Mutating a minibinder against a colicin D domain-containing protein

The target, a colicin D domain-containing protein from Halobacteria (possibly one domain of it): MHVQRIKNDPKDNTVQGGTESKSYPDSGIDFPDPQLNAKFKHANDFGIDGNWNKENKQRFEQALREHITDKATKVIEGTYHKQPAIHYYNPQTKNNVMIYPDGEFWSAWKLSGEQEKHLLTTGDL

The starting design, a helical minibinder of 76 residues: QEEERRREERDASYSPEERQRRREKKIAYLKAMIALSRRRLQELVIHGGADTEKYIIALMEFIQILEEALAKLEAQ

Structure prediction before any mutation:
Amino acid sequence: MHVQRIKNDPKDNTVQGGTESKSYPDSGIDFPDPQLNAKFKHANDFGIDGNWNKENKQRFEQALREHITDKATKVIEGTYHKQPAIHYYNPQTKNNVMIYPDGEFWSAWKLSGEQEKHLLTTGDL
Amino acid sequence: QEEERRREERDASYSPEERQRRREKKIAYLKAMIALSRRRLQELVIHGGADTEKYIIALMEFIQILEEALAKLEAQ
């Protein structure tokens, strides 16, 4: 008896291409203020212009949450700096949001073409 | 490393009640992620072709990392 398998042509790389983010939880993700502050240097990649302040902190967090739940965003289980990380990668914007395995925000930025290729082929940044 | 040390110092500064709330959120996230990752693993095993073995192994290792993190939190 022949075992049934899904025929996936050379372009199929579900691990490196990710799974749609709507299948993964977003309500347990935590954004500690010190981490938002440390990574605010990337906020303009997510449409937040201006200085660090209470209003822009809240806008940055909201933009990160909207990115994570965006229907075009893909979830890639991989690494960051050789440590386990969950990548929320959006191919339309090229933005990537990385979450620690325990659901805490780690970092986020708009990927260069080389970083995008590396993430999609290896799951690593 | 430095990131982990900073997280530990931050966590030590929270009240016991806040630490418990944050712990409960992390447990819920880990349980949901483990469930979804196991479903993805099952799909790869059942429907994946011959070239998916390395991805199956990597996903199994990732799930083990999540389960160890969950067990550590639940032991607190």
């Amino acid at each position: 008896m022949h075992v049934q398998r899904i025929k996936n042509d050379p372009k199929d790389n579900t691990v490196q291409g990710g799974t749609e983010s709507k299948s993964y939880p977003d309500s347990g993700i935590d954004f500690p203020d010190p981490q938002l502050n440390a990574k605010f240097k990337h906020a303009n990649d997510f449409g937040i212009d201006g200085n660090w302040n209470k209003e822009n902190k809240q806008r940055f967090e909201q933009a990160l949450r909207e990115h994570i739940t965006d229907k075009a965003t893909k979830v890639i289980e991989g690494t960051y700096h050789k440590q386990p990380a969950i990548h929320y990668y959006n191919p339309q914007t090229k933005n990537n949001v990385m979450i620690y395995p325990d659901g805490e925000f780690w970092s986020a930025w708009k990927l260069s073409g080389e970083q995008e290729k590396h993430l999609l082929t290896t799951g690593d940044l | 490393q430095e990131e982990e040390r900073r997280r530990e110092e931050r966590d030590a500064s929270y009240s016991p009640e806040e630490r418990q709330r944050r712990r409960e959120k992390k447990i819920a996230y880990l349980k949901a992620m483990i469930a979804l990752s196991r479903r993805r693993l099952q799909e790869l095993v059942i429907h994946g072709g011959a070239d998916t073995e390395k991805y199956i192994i990597a996903l199994m290792e990732f799930i083990q990392i999540l389960e160890e993190a969950l067990a550590k939190l639940e032991a607190q």

The site included two acid-bearing target loops, one around D30 and one from Y100 to E104, beside a patch formed by Y24, P25, I86 and the strand residue E77. Binder helices 1 and 2 met the loops, and helices 2 and 3 covered the patch.

All structures and outcomes here were computed, not measured. Each round mutated the template, meaning the best binder so far, and was judged against it.

Round 1 tried S37R+F62L. S37, on helix 2, had grazed the target's Y24 and E77, while F62, on helix 3, rested against its E77 and I86. Computed binding went down. No reliable pose emerged, so contacts could not explain the drop or assign it to either mutation.

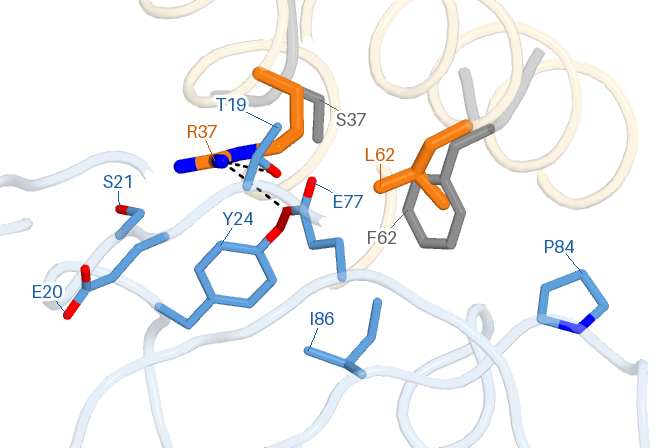
S37R+F62L near the target's Y24, E77 and I86, with old side chains gray, new ones orange and target residues blue. Only one of the repeated predictions is pictured each time, with dashes for its possible hydrogen bonds; the description keeps to bonds found in a majority of the models.

Round 2 made L66Q on helix 3, where the leucine had leaned on the target's P101. The mutant came out far ahead in the prediction and became the template. The binder shifted, and Q66 hydrogen-bonded to the backbone of P101. An exposed loop backbone offers polar partners that leucine cannot use, which probably explained the gain.

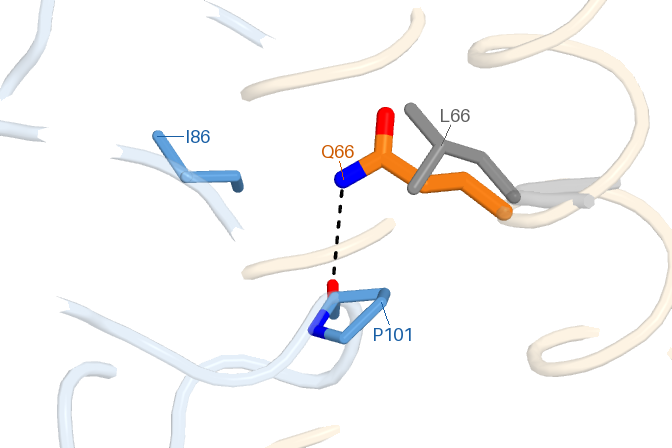
L66Q with the target's I86 and P101.

Round 3 tested F62N. The phenylalanine now spanned the target's E77, P84, A85, I86 and P101. Computed binding fell sharply. The pose moved and N62 reached only P101, suggesting that a small amide could not cover this surface as a ring did.

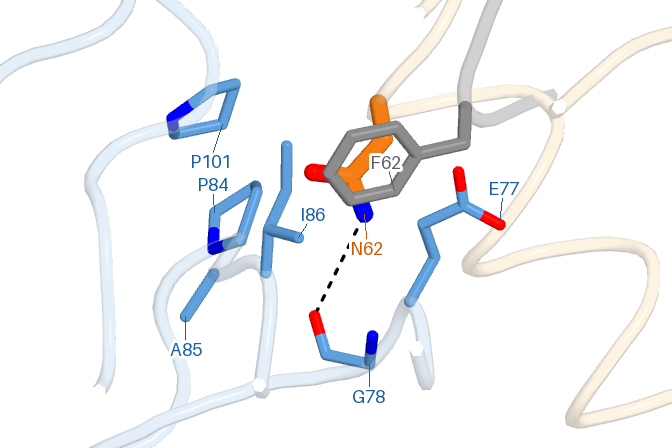
F62N with the target's E77, P84, A85, I86 and P101.

Round 4 combined R7Y+L36I. R7, on helix 1, had lain against the target's Y100 and formed salt bridges with its D102 and E104; L36, on helix 2, touched its Y24. The pair was predicted to destabilize the complex greatly. In the altered pose, I36 still met Y24, but Y7 only touched and hydrogen-bonded to D102. Lost charge pairing was a likely cause, though it was not isolated.

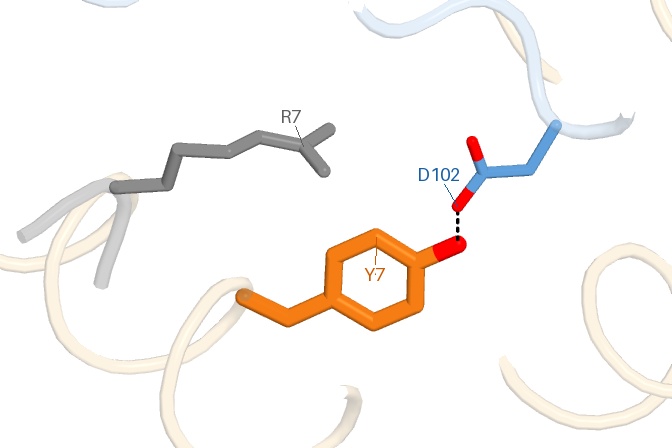
R7Y with the target's D102, the old binder overlaid on the new pose.

Round 5 introduced Y29L on helix 2. The tyrosine had nestled among the target's G28, I29, I86, I99, D102 and G103 and hydrogen-bonded to its Y88. This design came out far behind in the prediction. The binder moved, leaving L29 against the target's P25, G28, I29 and G103. Leucine seemed too short to reach across to I86 as the ring had.

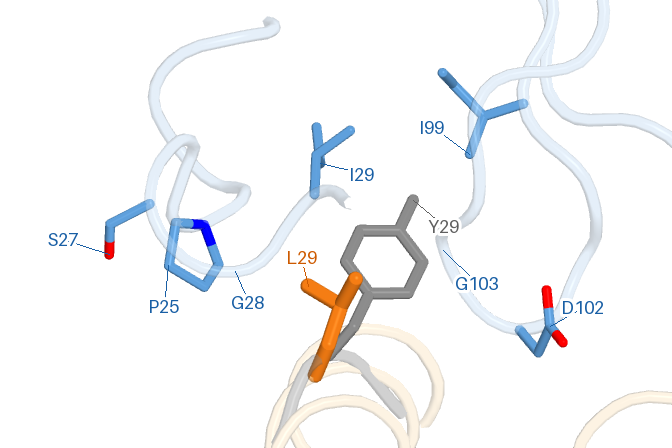
Y29L with the target's P25, G28, I29, I99, D102 and G103.

Round 6 paired E43L+L44Q, at helix 2 positions with no lasting hold on the target. Computed binding stayed about level, and the template was kept. Neither new side chain found a partner, which plausibly explained the indifference.

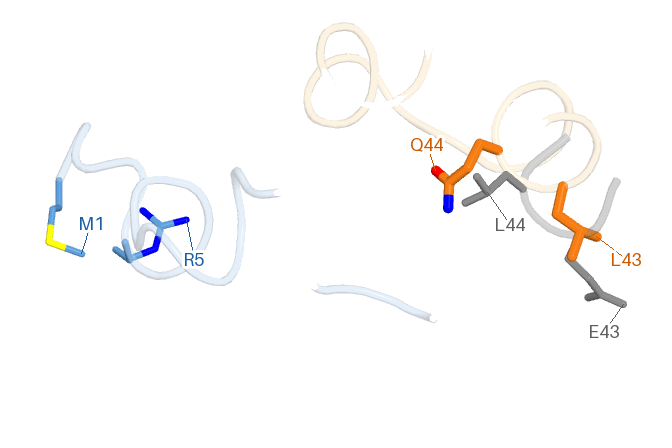
E43L+L44Q with the target's M1 and R5.

Round 7 applied R7W to the arginine that bridged the target's D102 and E104. Computed binding went down steeply. The binder repositioned, with W7 against different target residues: D33, W52, N53, K54 and K57. A bulky, neutral ring apparently could not hold helix 1 at the acidic loop.

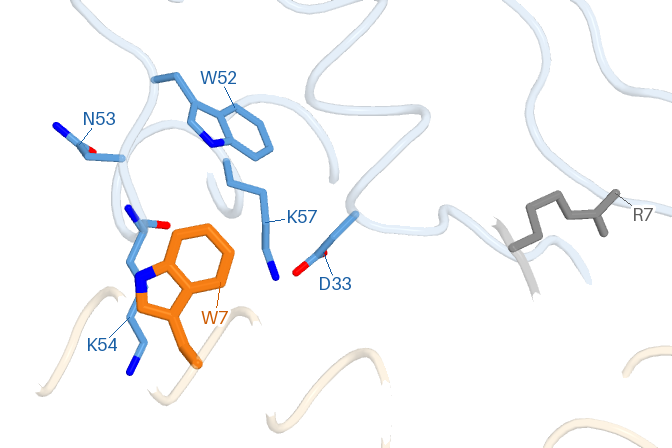
R7W with the target's D33, W52, N53, K54 and K57, the old binder overlaid on the new pose.

Round 8 made R22E on helix 2, where the arginine had formed a salt bridge with the target's D30. The change was predicted to destabilize the complex severely. E22 sat close to D30, the pose shifted, and helix 1 lost contacts with the target's Y100 and P34. Repulsion between the two acids was the likely cause.

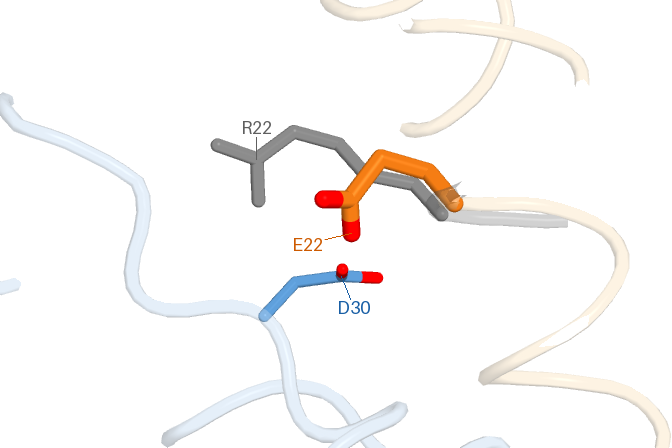
R22E with the target's D30, the old binder overlaid on the new pose.

Round 9 tried K26L, at a helix 2 lysine that had lain along the target's D102 and paired with its charge. The mutant finished far behind in the prediction. L26 touched only the target's G103, and in the shifted pose the binder's K25 lost its salt bridge to D30. The acidic loop seemed to need a positive partner here too.

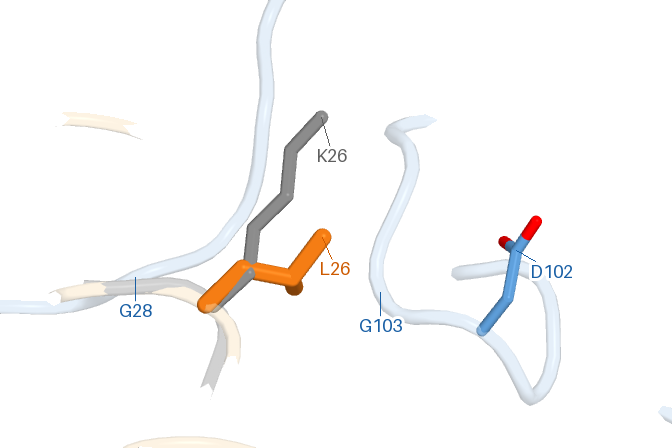
K26L with the target's G28, D102 and G103, the old binder overlaid on the new pose.

Round 10 tested A58I+A69L, replacing two helix 3 alanines that had no consistent target contact. Computed binding went up, and both mutations joined L66Q in the template. I58 settled against the target's E77, while L69 brushed its P101 and D102. The larger side chains may have filled gaps at the interface edge, though their shares could not be separated. The binder's Y29 also lost its hydrogen bond to the target's Y88.

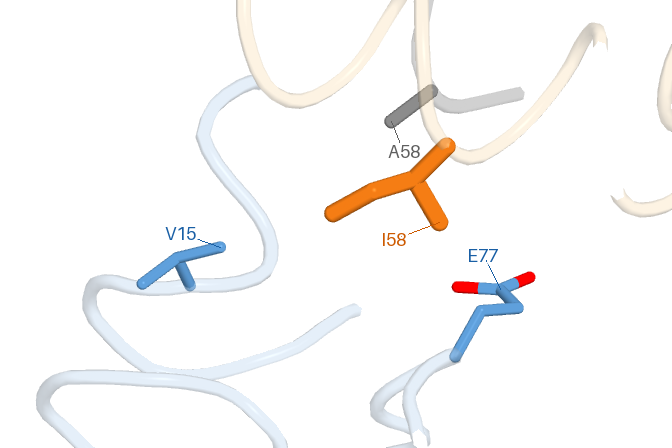
A58I with the target's V15 and E77.

Round 11 combined R22H+E61A. R22 had bridged to the target's D30 and touched its P32; E61, on helix 3, had no regular partner. The design came out roughly even in the prediction and was not adopted. H22 touched both target residues and hydrogen-bonded to D30, while A61 stayed free. A hydrogen bond could apparently stand in for this salt bridge.

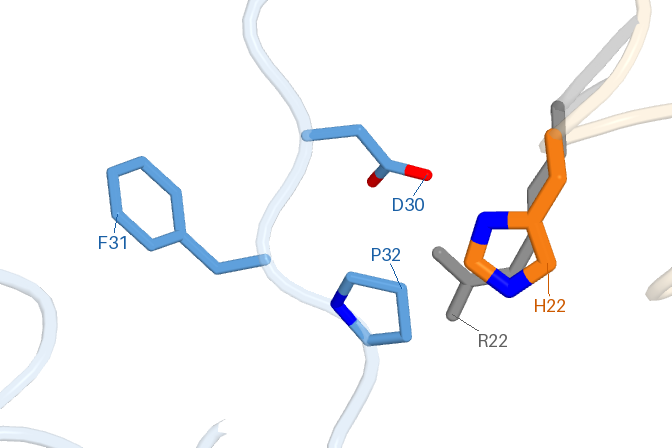
R22H with the target's D30, F31 and P32.

Round 12 paired Y29F+L70Y. Y29 had lain among the target's P25, G28, I29, I86, D102 and G103, whereas L70, on helix 3, was unengaged. Computed binding hardly changed, so the template stayed. Despite a shift in pose, F29 kept all those partners except P25, and Y70 found none. Together with Y29L, this suggested that the ring mattered more than its hydroxyl.

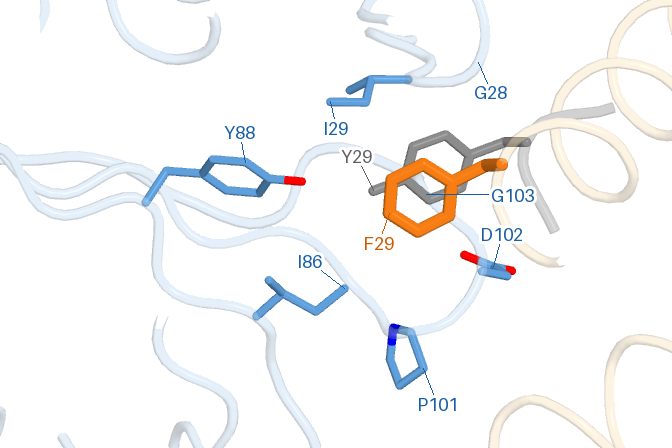
Y29F with the target's G28, I29, I86, Y88, D102 and G103.

Round 13 made A75S, at a position near the end of helix 3 that did not engage the target. It was predicted to leave the complex about as stable, and was set aside. The serine made no contact either, probably lying too far away to matter.

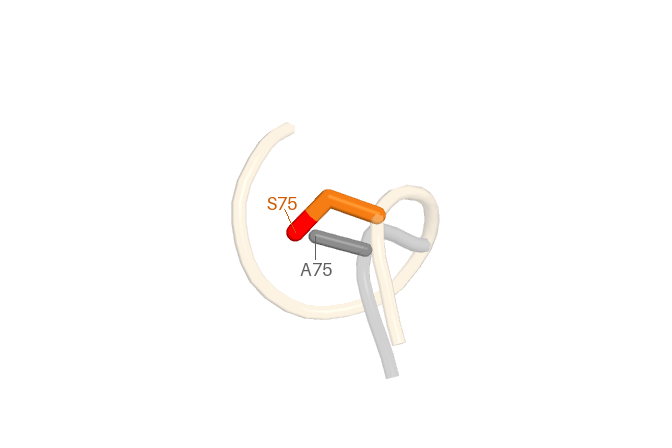
A75S, with no target residue close enough to be drawn.

Round 14 tried R7H, at the arginine still touching the target's Y100 and bridging its D102 and E104. The mutant came out behind in the prediction. H7 managed only a hydrogen bond to E104. Like tyrosine and tryptophan, a mostly neutral histidine seemed unable to replace arginine's reach and charge.

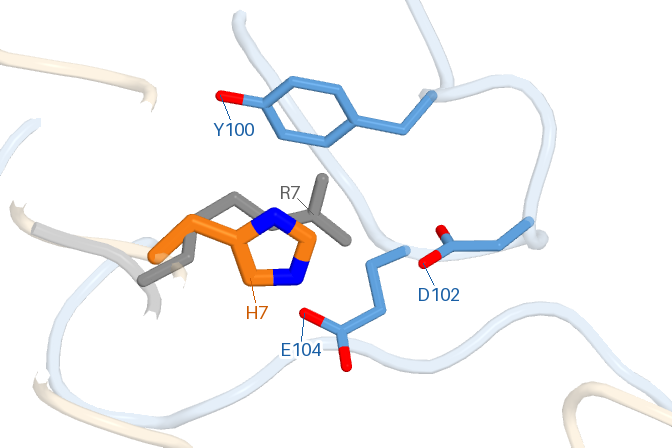
R7H with the target's Y100, D102 and E104.

Round 15 introduced L30K on helix 2, where the leucine had rested against the target's D102. Computed binding dropped heavily. K30 hydrogen-bonded to the backbone of the target's P101 instead of pairing with D102, and the pose shifted. Nonpolar packing was perhaps what this position supplied, so a nearby acid was no guarantee that lysine would suit.

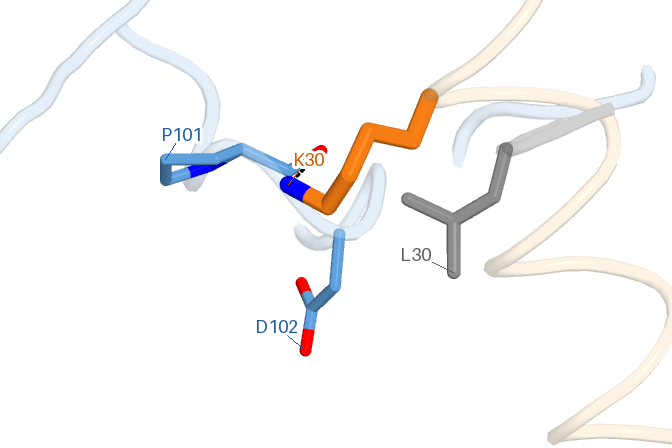
L30K with the target's P101 and D102.

Round 16 tested Q66G, at the glutamine hydrogen-bonded to the backbone of the target's P101. This was predicted to destabilize the complex strongly. G66 made no lasting contact, and the binder's I58 came off the target's E77. As with leucine here, the missing hydrogen bond was a likely cause, and glycine may also have loosened the helix.

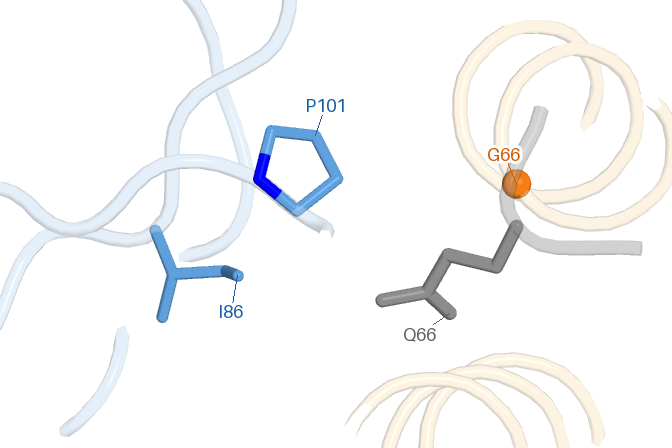
Q66G with the target's I86 and P101.

Round 17 combined Y55K+F62H on helix 3. Y55 had skimmed the target's T19, Y24 and E77, while F62 covered its E77, G78, P84, A85 and I86. The prediction put the design about level with the template, which was retained. K55 touched the target's T14; H62 kept E77, P84 and A85 and hydrogen-bonded to the G78 backbone. A flat ring may have preserved coverage that asparagine could not, though K55 might have compensated for a loss.

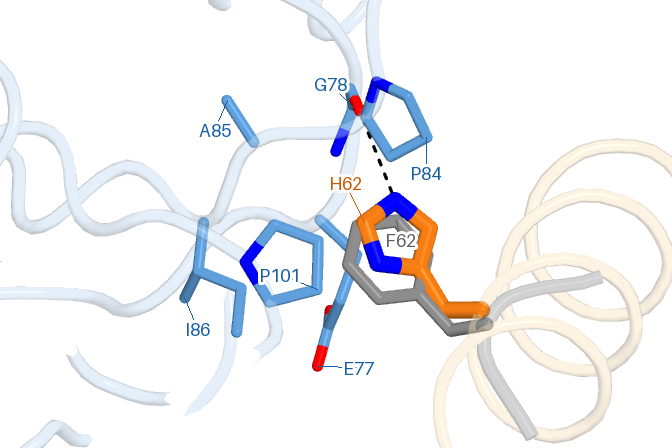
F62H with the target's E77, G78, P84, A85, I86 and P101.

Round 18 paired K25E+Y29F. K25, on helix 2, had touched the target's G28 and bridged to its D30, though near its positive R65; Y29 lay between the two target loops. Computed binding went down. The pose shifted and E25 merely grazed G28, while F29 kept all the tyrosine's partners. Since Y29F had been tolerated alongside L70Y, the lost salt bridge was the likelier cause.

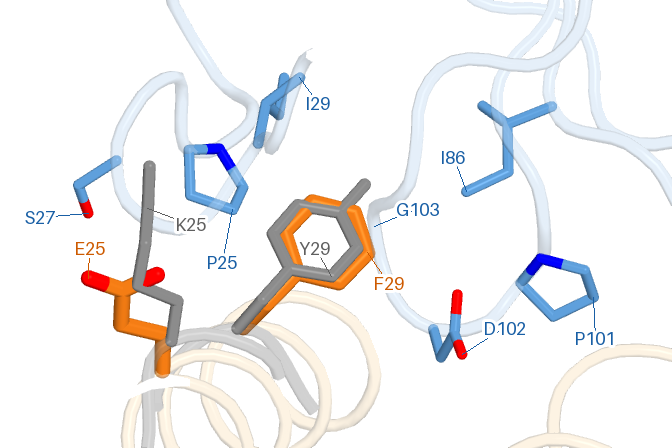
K25E+Y29F with the target's P25, S27, I29, I86, D102 and G103.

Round 19 made R22H alone, at the arginine that paired with the target's D30 and touched its P32. Computed binding was essentially unchanged, and the template stood. H22 again hydrogen-bonded to D30, supporting the inference that this position needed a compatible partner for the acid more than a full positive charge.

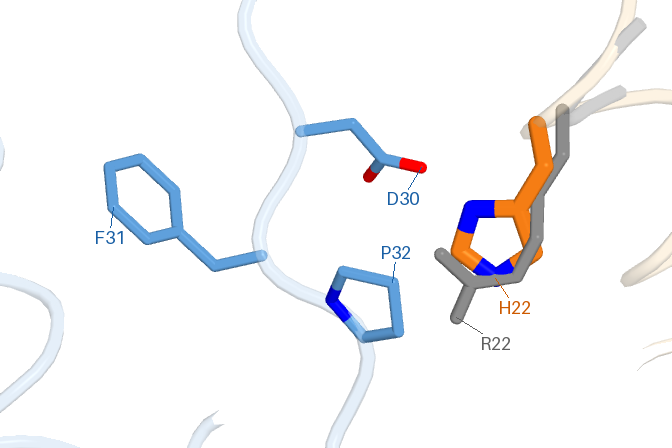
R22H with the target's D30, F31 and P32.

The best design overall carried A58I+L66Q+A69L. It came out far ahead of the start in the prediction, with a confidently modelled interface.

Its sequence: QEEERRREERDASYSPEERQRRREKKIAYLKAMIALSRRRLQELVIHGGADTEKYIIILMEFIQIQEELLAKLEAQ

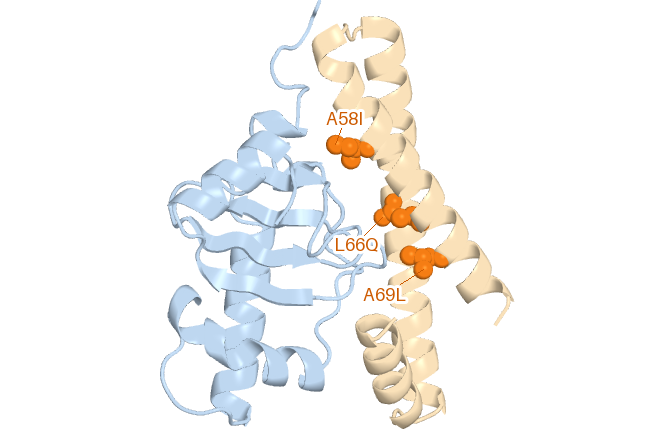
The final complex, with the target pale blue, the binder pale orange and side chains that differ from the start as orange spheres.

The predictions favored a binder that met the target's D102 and E104 with positive side chains, arginine at binder position 7 and lysine at 26. Facing the target's D30, they favored arginine or histidine at 22 and probably lysine at 25. They also favored an aromatic ring at 29 between the loops, a ring at 62 over the target's E77 and P84, leucine at 30 against its D102, and glutamine at 66 to hydrogen-bond to its P101 backbone. Larger nonpolar residues at 58 and 69 helped as a pair.

The changes they disfavored were acids facing the target's D30, neutral replacements at binder positions 7 and 26, smaller non-aromatic residues at 29 and 62, lysine at 30, and loss of the hydrogen bond at 66. The substitutions tried at 43, 44, 61, 70 and 75, which made no steady target contact, had little predicted effect.